# Fitting a minibinder to a DUF2487 family protein

How can a small helical binder suit a surface that mixes aromatic rings, exposed backbone and charged side chains? Rings generally favor nonpolar cover, while polar groups need partners to replace the water they lose. A DUF2487 family protein from Thermoactinomycetaceae poses this problem to a 72-residue minibinder.

Target sequence: MRLSSLDQEDWIRWAPYVDTLLLPLYRVRITGKQPDLEEARRVREVAARVERELTGRLLLLPAIPYAAADPGSLLRYVESVAEEVKGDFHHFFLLAPEAYRTWLEPGIDGEGEWLFLPGETDSEPEEQATKISDEIVTRWNENSEE

Starting binder: PSPDAREAIALIVKAAERGPKPRDLRAARRLIKRIGGRRGERIVMAYARRNGLDEDEIRFLFNIAYYSKLPN

Structure prediction before any mutation:
Amino acid sequence: MRLSSLDQEDWIRWAPYVDTLLLPLYRVRITGKQPDLEEARRVREVAARVERELTGRLLLLPAIPYAAADPGSLLRYVESVAEEVKGDFHHFFLLAPEAYRTWLEPGIDGEGEWLFLPGETDSEPEEQATKISDEIVTRWNENSEE
Amino acid sequence: PSPDAREAIALIVKAAERGPKPRDLRAARRLIKRIGGRRGERIVMAYARRNGLDEDEIRFLFNIAYYSKLPN
């Protein structure tokens, strides 16, 4: 399910079944008026397909369009969200392009569970979404004993 | 479809028509585990298509039954 399309009655009804957050993020390079719209589109499209495949247990949050060069504020925000929700959500997944791994390196071992999209490949968004969904299901099964 | 598949379909459709109950969702889960998750999904979704059911709603309820932690 998607936070942006929920109404209050739906949330009350289904909240007991939802324990997984998916937060997509991408950089917005507005400096010089030369944004990279393709990367943003890919992240959003894959996240939407993952939510479609895993609708029910998973809540899709609106993506973060991060417009600063330093990752520090983003990583602090992610850590704050993870801490805030860990009492109610068993999983907080973060979806970002693989190219960001080095840029985010200081915080990758932090609170969130990072999922990285491969760089520009021959893979279609559907195929990438299935791989991400399979990773999420693997993590769900690792914790099914609880 | 097998007897297990027919019963799983019936429980998912009941949840769509009358609202989900944890007892029914747990019964559906046990049947889907016996069938196999991916095969069970294909069978349930094929039924939904053939019978003109809301496929988004049926997939949502299948995923609730099979993947979610079910309350008491």

All structures, and whether binding rises or falls, are computed predictions that no measurement has checked. Each trial makes replacements in the baseline, the best binder so far.

## Trial 1

Problem: What does Ile64→Val do in the binder's fourth helix?

Solution: The variant is predicted to bind more weakly. Ile64 rests against target Trp14, Tyr17 and Gly56. Valine is one carbon smaller and may fill that space less well in this baseline, but there is no reliable model to check.

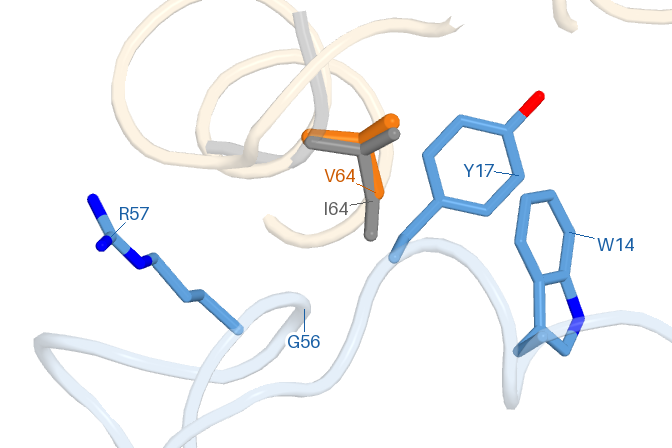
Ile64→Val beside target Trp14, Tyr17 and Gly56, with the old side chain gray, the new one orange and target residues blue. The close-ups each come from a single predicted structure, whose polar contacts are dashed; the discussion ignores those that don't recur across predictions.

## Trial 2

Problem: How do the loop replacements Gly19→Glu + Ser68→Trp fare?

Solution: Predicted binding is far weaker. Gly19 only grazes target Arg13, while Ser68 lies against target Tyr17 and hydrogen-bonds to its backbone. Tryptophan may forfeit that bond and crowd the site, though the pose is uncertain and either replacement could be responsible.

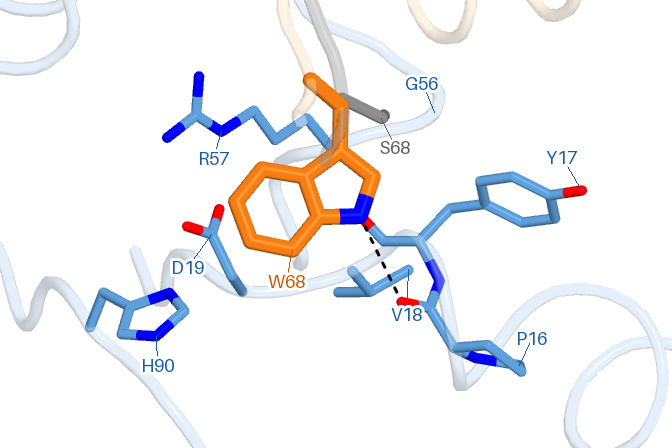
Ser68→Trp with target Tyr17, Gly56, Arg57 and their neighbors.

## Trial 3

Problem: What follows from Leu25→Tyr + Leu61→Asp, in the second and fourth helices?

Solution: Predicted binding is about the same, so the baseline stays. Tyr25 covers target Tyr17 as leucine does, whereas Asp61 gives up leucine's contact with target Trp14. The contacts do not explain why that loss is tolerated.

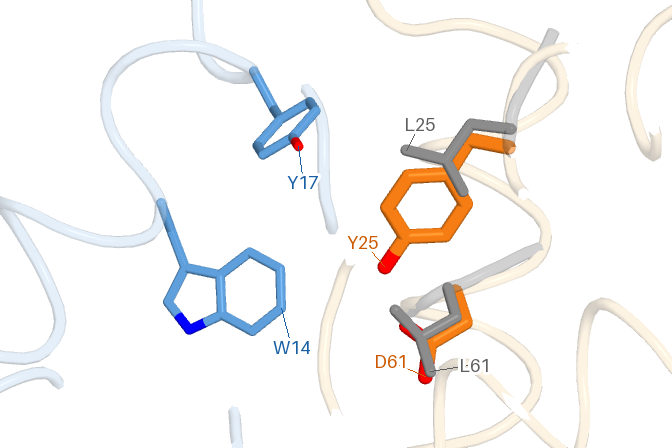
Leu25→Tyr + Leu61→Asp with target Trp14 and Tyr17.

## Trial 4

Problem: What is the effect of Arg18→Glu + Pro20→Leu, in the first helix and following loop?

Solution: This design is predicted to bind more weakly. Arg18 has no lasting target partner, but Pro20 sits against target Trp14. Losing proline's rigid ring may loosen the loop, although no dependable pose emerges and the two effects cannot be separated.

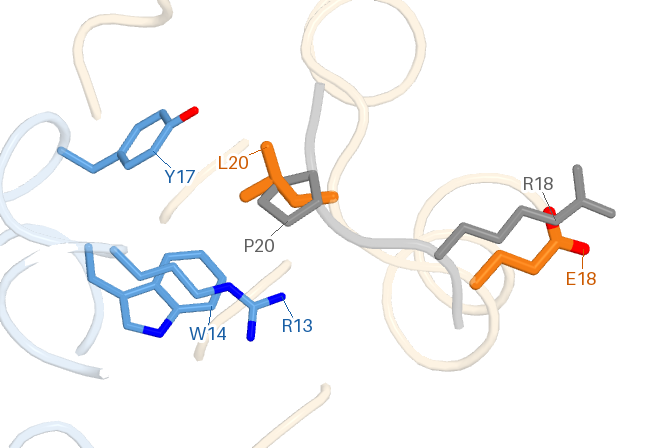
Arg18→Glu + Pro20→Leu with target Arg13, Trp14 and Tyr17.

## Trial 5

Problem: How does the fourth helix respond to Phe60→His?

Solution: Modelled binding hardly changes, and phenylalanine stays. Either ring contacts target Met1, Trp14, Thr55 and Gly56. Histidine adds a hydrogen bond to Thr55, and binder Lys33 gains one to the backbone of target Glu146. The cost of burying a more polar ring may offset these gains.

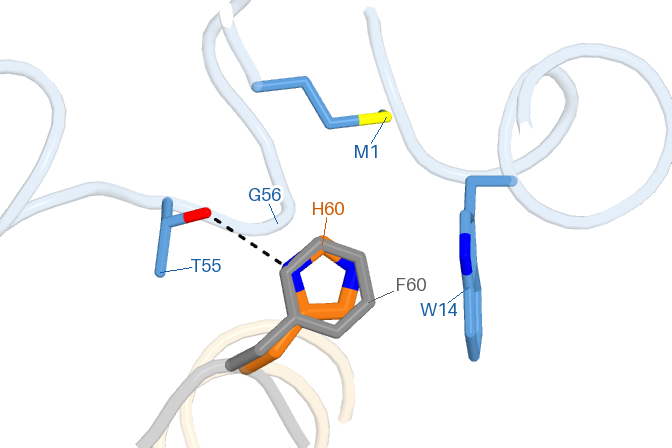
Phe60→His among target Met1, Trp14, Thr55 and Gly56.

## Trial 6

Problem: What happens with Ile64→Trp + Leu70→Met?

Solution: The binder is predicted to bind far more weakly, and cannot be placed reliably. Tryptophan may be too large for isoleucine's space beside target Trp14, Tyr17 and Gly56. Leu70, in the binder's tail, also touches Tyr17, so its replacement may contribute.

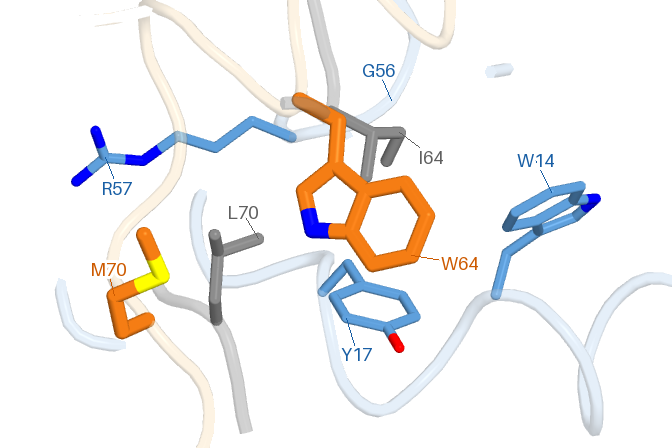
Ile64→Trp + Leu70→Met with target Trp14, Tyr17 and Gly56.

## Trial 7

Problem: What does Pro71→Asp do near the binder's end?

Solution: Weaker binding is predicted. Pro71 lies against target Tyr17, and a charged aspartate is probably a poorer partner for that aromatic ring. The variant's own contacts are uncertain.

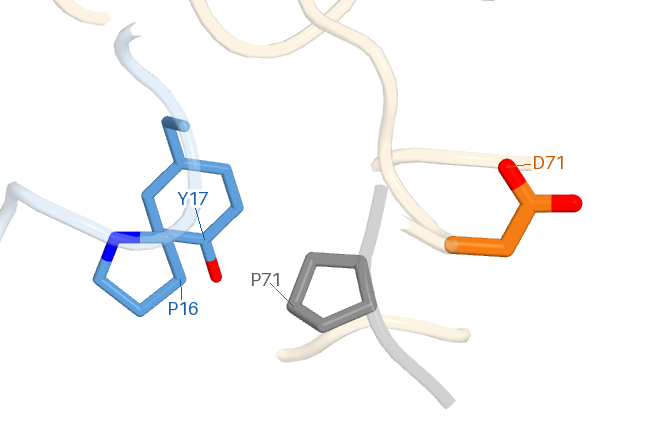
Pro71→Asp with target Pro16 and Tyr17.

## Trial 8

Problem: How does Arg38→Trp, in the third helix, compare?

Solution: Computed binding stays level, and the baseline stands. Arg38 merely brushes target Asp134, and tryptophan finds no stable partner, although binder Arg59 now meets target Thr55. Position 38 appears peripheral.

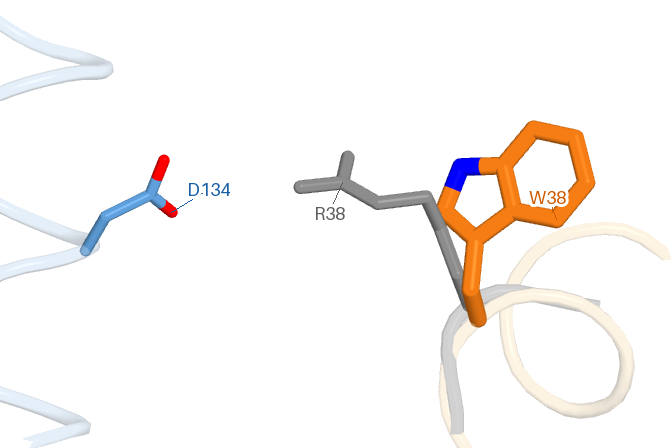
Arg38→Trp with target Asp134.

## Trial 9

Problem: What comes of Pro22→Leu in the second helix?

Solution: The variant is predicted to bind more weakly. Pro22 only skims target Tyr17, and the new pose is unreliable, so contacts explain little. Proline may help shape the binder's backbone here.

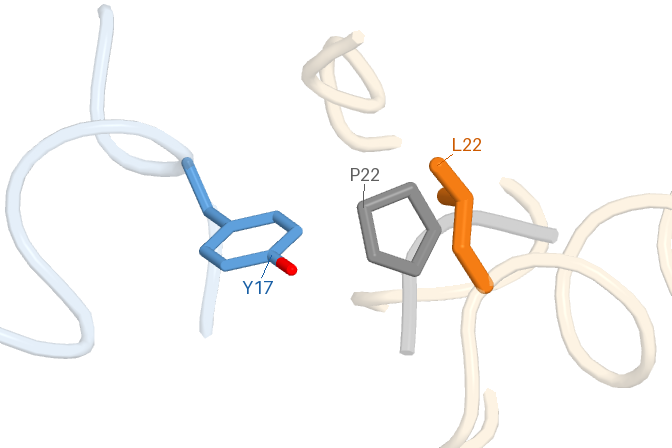
Pro22→Leu with target Tyr17.

## Trial 10

Problem: What does Ala15→Arg do in the first helix?

Solution: This design is predicted to bind more tightly and becomes the baseline. Neither side chain steadily touches the target, so the effect seems indirect, perhaps a shift in seating. Binder Arg18 gains a backbone hydrogen bond to target Arg13, binder Asp56 forms a salt bridge with target Arg2, and binder Arg59 meets target Thr55.

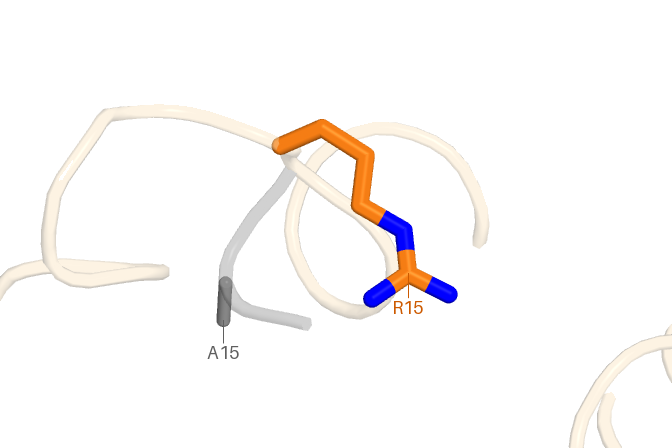
Ala15→Arg, with the old binder overlaid on the new pose and no target residue near enough to draw.

## Trial 11

Problem: How does Arg38→Tyr + Phe60→Ile fare?

Solution: Predicted binding is much the same, and neither replacement is kept. Position 38 stays free of the target. Ile60 retains target Trp14 and Thr55 but loses Met1, Leu3 and Gly56. The bonds from binder Arg18 and Asp56 also go. New contacts may compensate: binder Pro20's backbone hydrogen-bonds to target Tyr17, and binder Glu57 pairs with target Arg13 and touches Trp14.

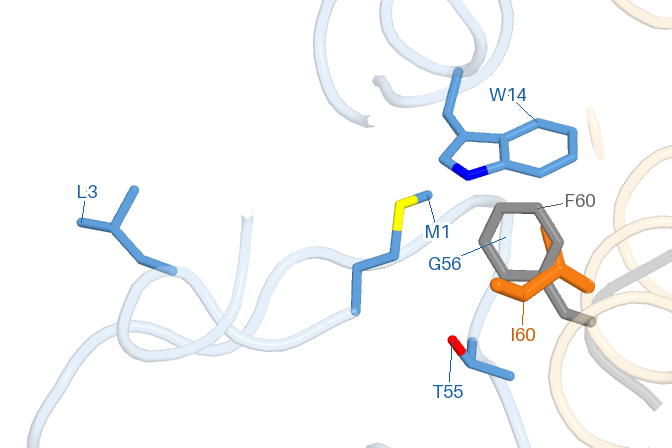
Phe60→Ile with target Met1, Leu3, Trp14, Thr55 and Gly56.

## Trial 12

Problem: What results from Arg18→Glu + Pro71→Arg?

Solution: Little change in binding is predicted, so the baseline remains. Position 18 loses its backbone hydrogen bond to target Arg13, position 71 leaves target Tyr17, and binder Asp56 parts from target Arg2. These losses leave the neutral result unexplained, but proline does not appear indispensable at 71.

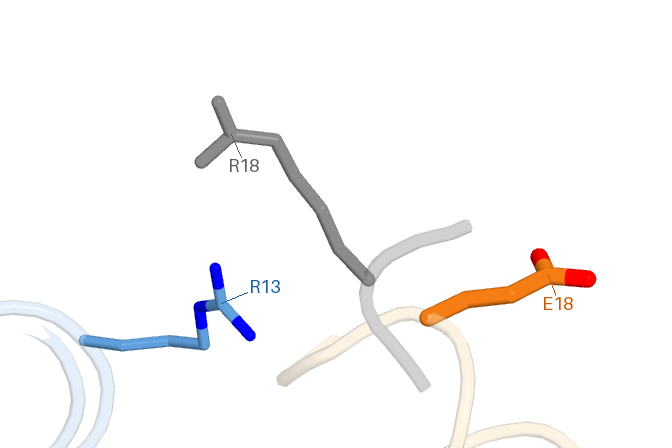
Arg18→Glu with target Arg13.

## Trial 13

Problem: What is the effect of Asn63→Arg in the fourth helix?

Solution: The variant is predicted to bind far more weakly. Asn63 hydrogen-bonds to the backbone of target Glu53 and Thr55. Such bonds need precise geometry, which the long arginine probably cannot reproduce, though no trustworthy pose is available.

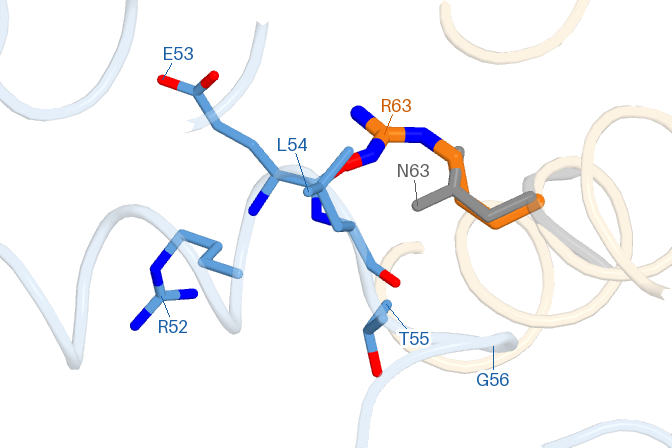
Asn63→Arg with the target stretch from Arg52 to Gly56.

## Trial 14

Problem: What happens with Glu41→Lys + Ile64→Val, in the third and fourth helices?

Solution: Tighter binding is predicted, and both replacements enter the baseline. Glu41 has no steady partner, whereas Lys41 forms a salt bridge with target Glu53 and hydrogen-bonds to its backbone. Val64 keeps isoleucine's contacts with target Tyr17 and Gly56. Binder Asp56 loses its salt bridge, and binder Arg59 settles against the like-charged target Arg52.

Since valine alone fares worse in trial 1, the new charge pair is a plausible cause, but the baselines differ and lysine is never tested alone.

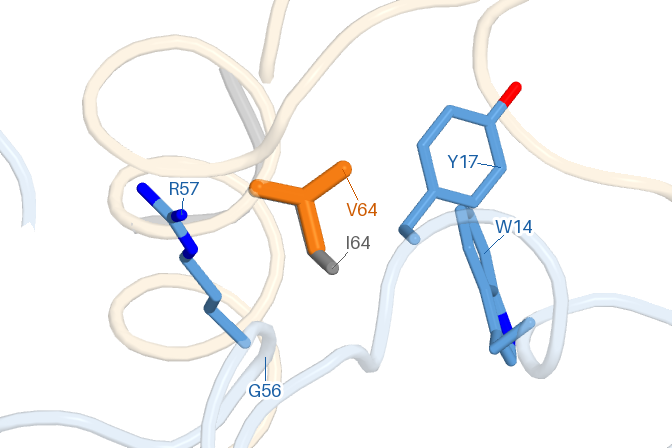
Ile64→Val with target Trp14, Tyr17, Gly56 and Arg57.

## Trial 15

Problem: How does the second helix respond to Pro22→Ile + Leu25→Met?

Solution: Predicted binding is far weaker. Ile22 meets target Tyr17 more fully than proline does, but Met25 loses leucine's hold on that ring. Binder Pro20 gains contact with target Trp14 and Tyr17, and binder Asn63 with target Leu54. The loss of proline's rigidity, leucine's packing or both may outweigh these additions.

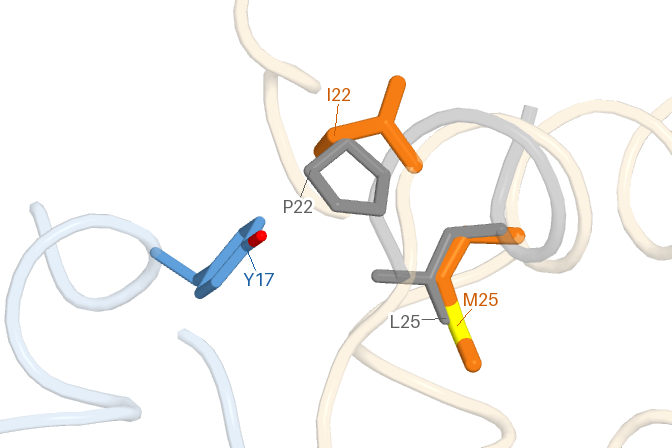
Pro22→Ile + Leu25→Met with target Tyr17.

## Trial 16

Problem: What follows from Lys33→Arg + Leu61→Ile, in the second and fourth helices?

Solution: The design is predicted to bind more tightly, and both replacements are kept. Arg33 lacks lysine's salt bridge to target Glu146, while Ile61 preserves the contact with target Trp14. Binder Pro20 now nestles against target Arg13, Trp14 and Tyr17. That fit may explain the gain, though neither replacement can be credited alone.

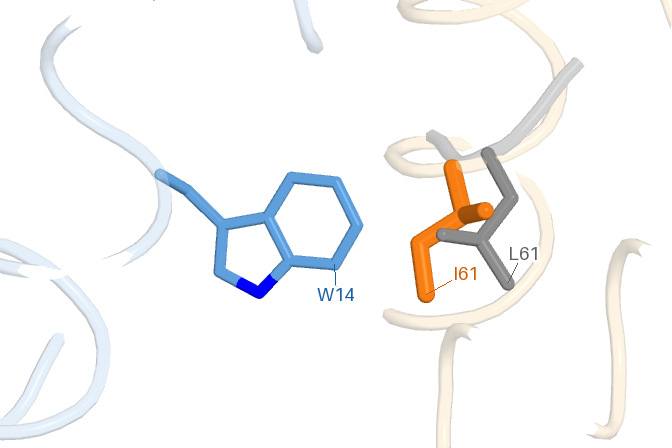
Leu61→Ile with target Trp14.

## What this target wants

The best design comes from trial 16. It carries Ala15→Arg + Lys33→Arg + Glu41→Lys + Leu61→Ile + Ile64→Val, has a confidently modelled interface, and is predicted to bind far more tightly than the start.

Final binder: PSPDAREAIALIVKRAERGPKPRDLRAARRLIRRIGGRRGKRIVMAYARRNGLDEDEIRFIFNVAYYSKLPN

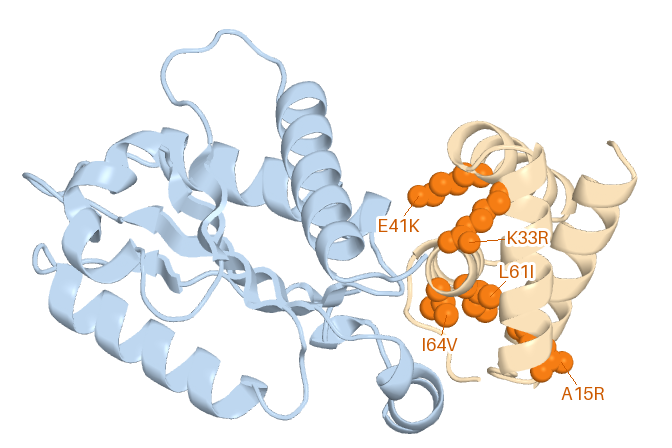
The final complex, with the target pale blue, the binder pale orange and side chains that differ from the start as orange spheres.

The predictions favor nonpolar cover for target Trp14 and Tyr17, supplied by binder Pro20, Leu25, Phe60, Ile61, Val64, Leu70 and Pro71. Binder Tyr67 extends the packing to target Val137 and Trp140, although no trial tests it. Position 60 tolerates histidine, or isoleucine in a paired replacement, and position 38 seems indifferent.

They also favor short polar side chains against the target's backbone, as with binder Asn63 and Ser68. Arginine at binder position 15 appears to help indirectly, and a positive charge at 41, facing target Glu53, probably contributes.

The clearest things to avoid in the binder are arginine at 63, aspartate at 71 and the loss of Pro22. Paired replacements also caution against losing Pro20 or placing tryptophan at 64 or 68, where the predictions favor a compact branched side chain and a small hydrogen-bonding one, respectively.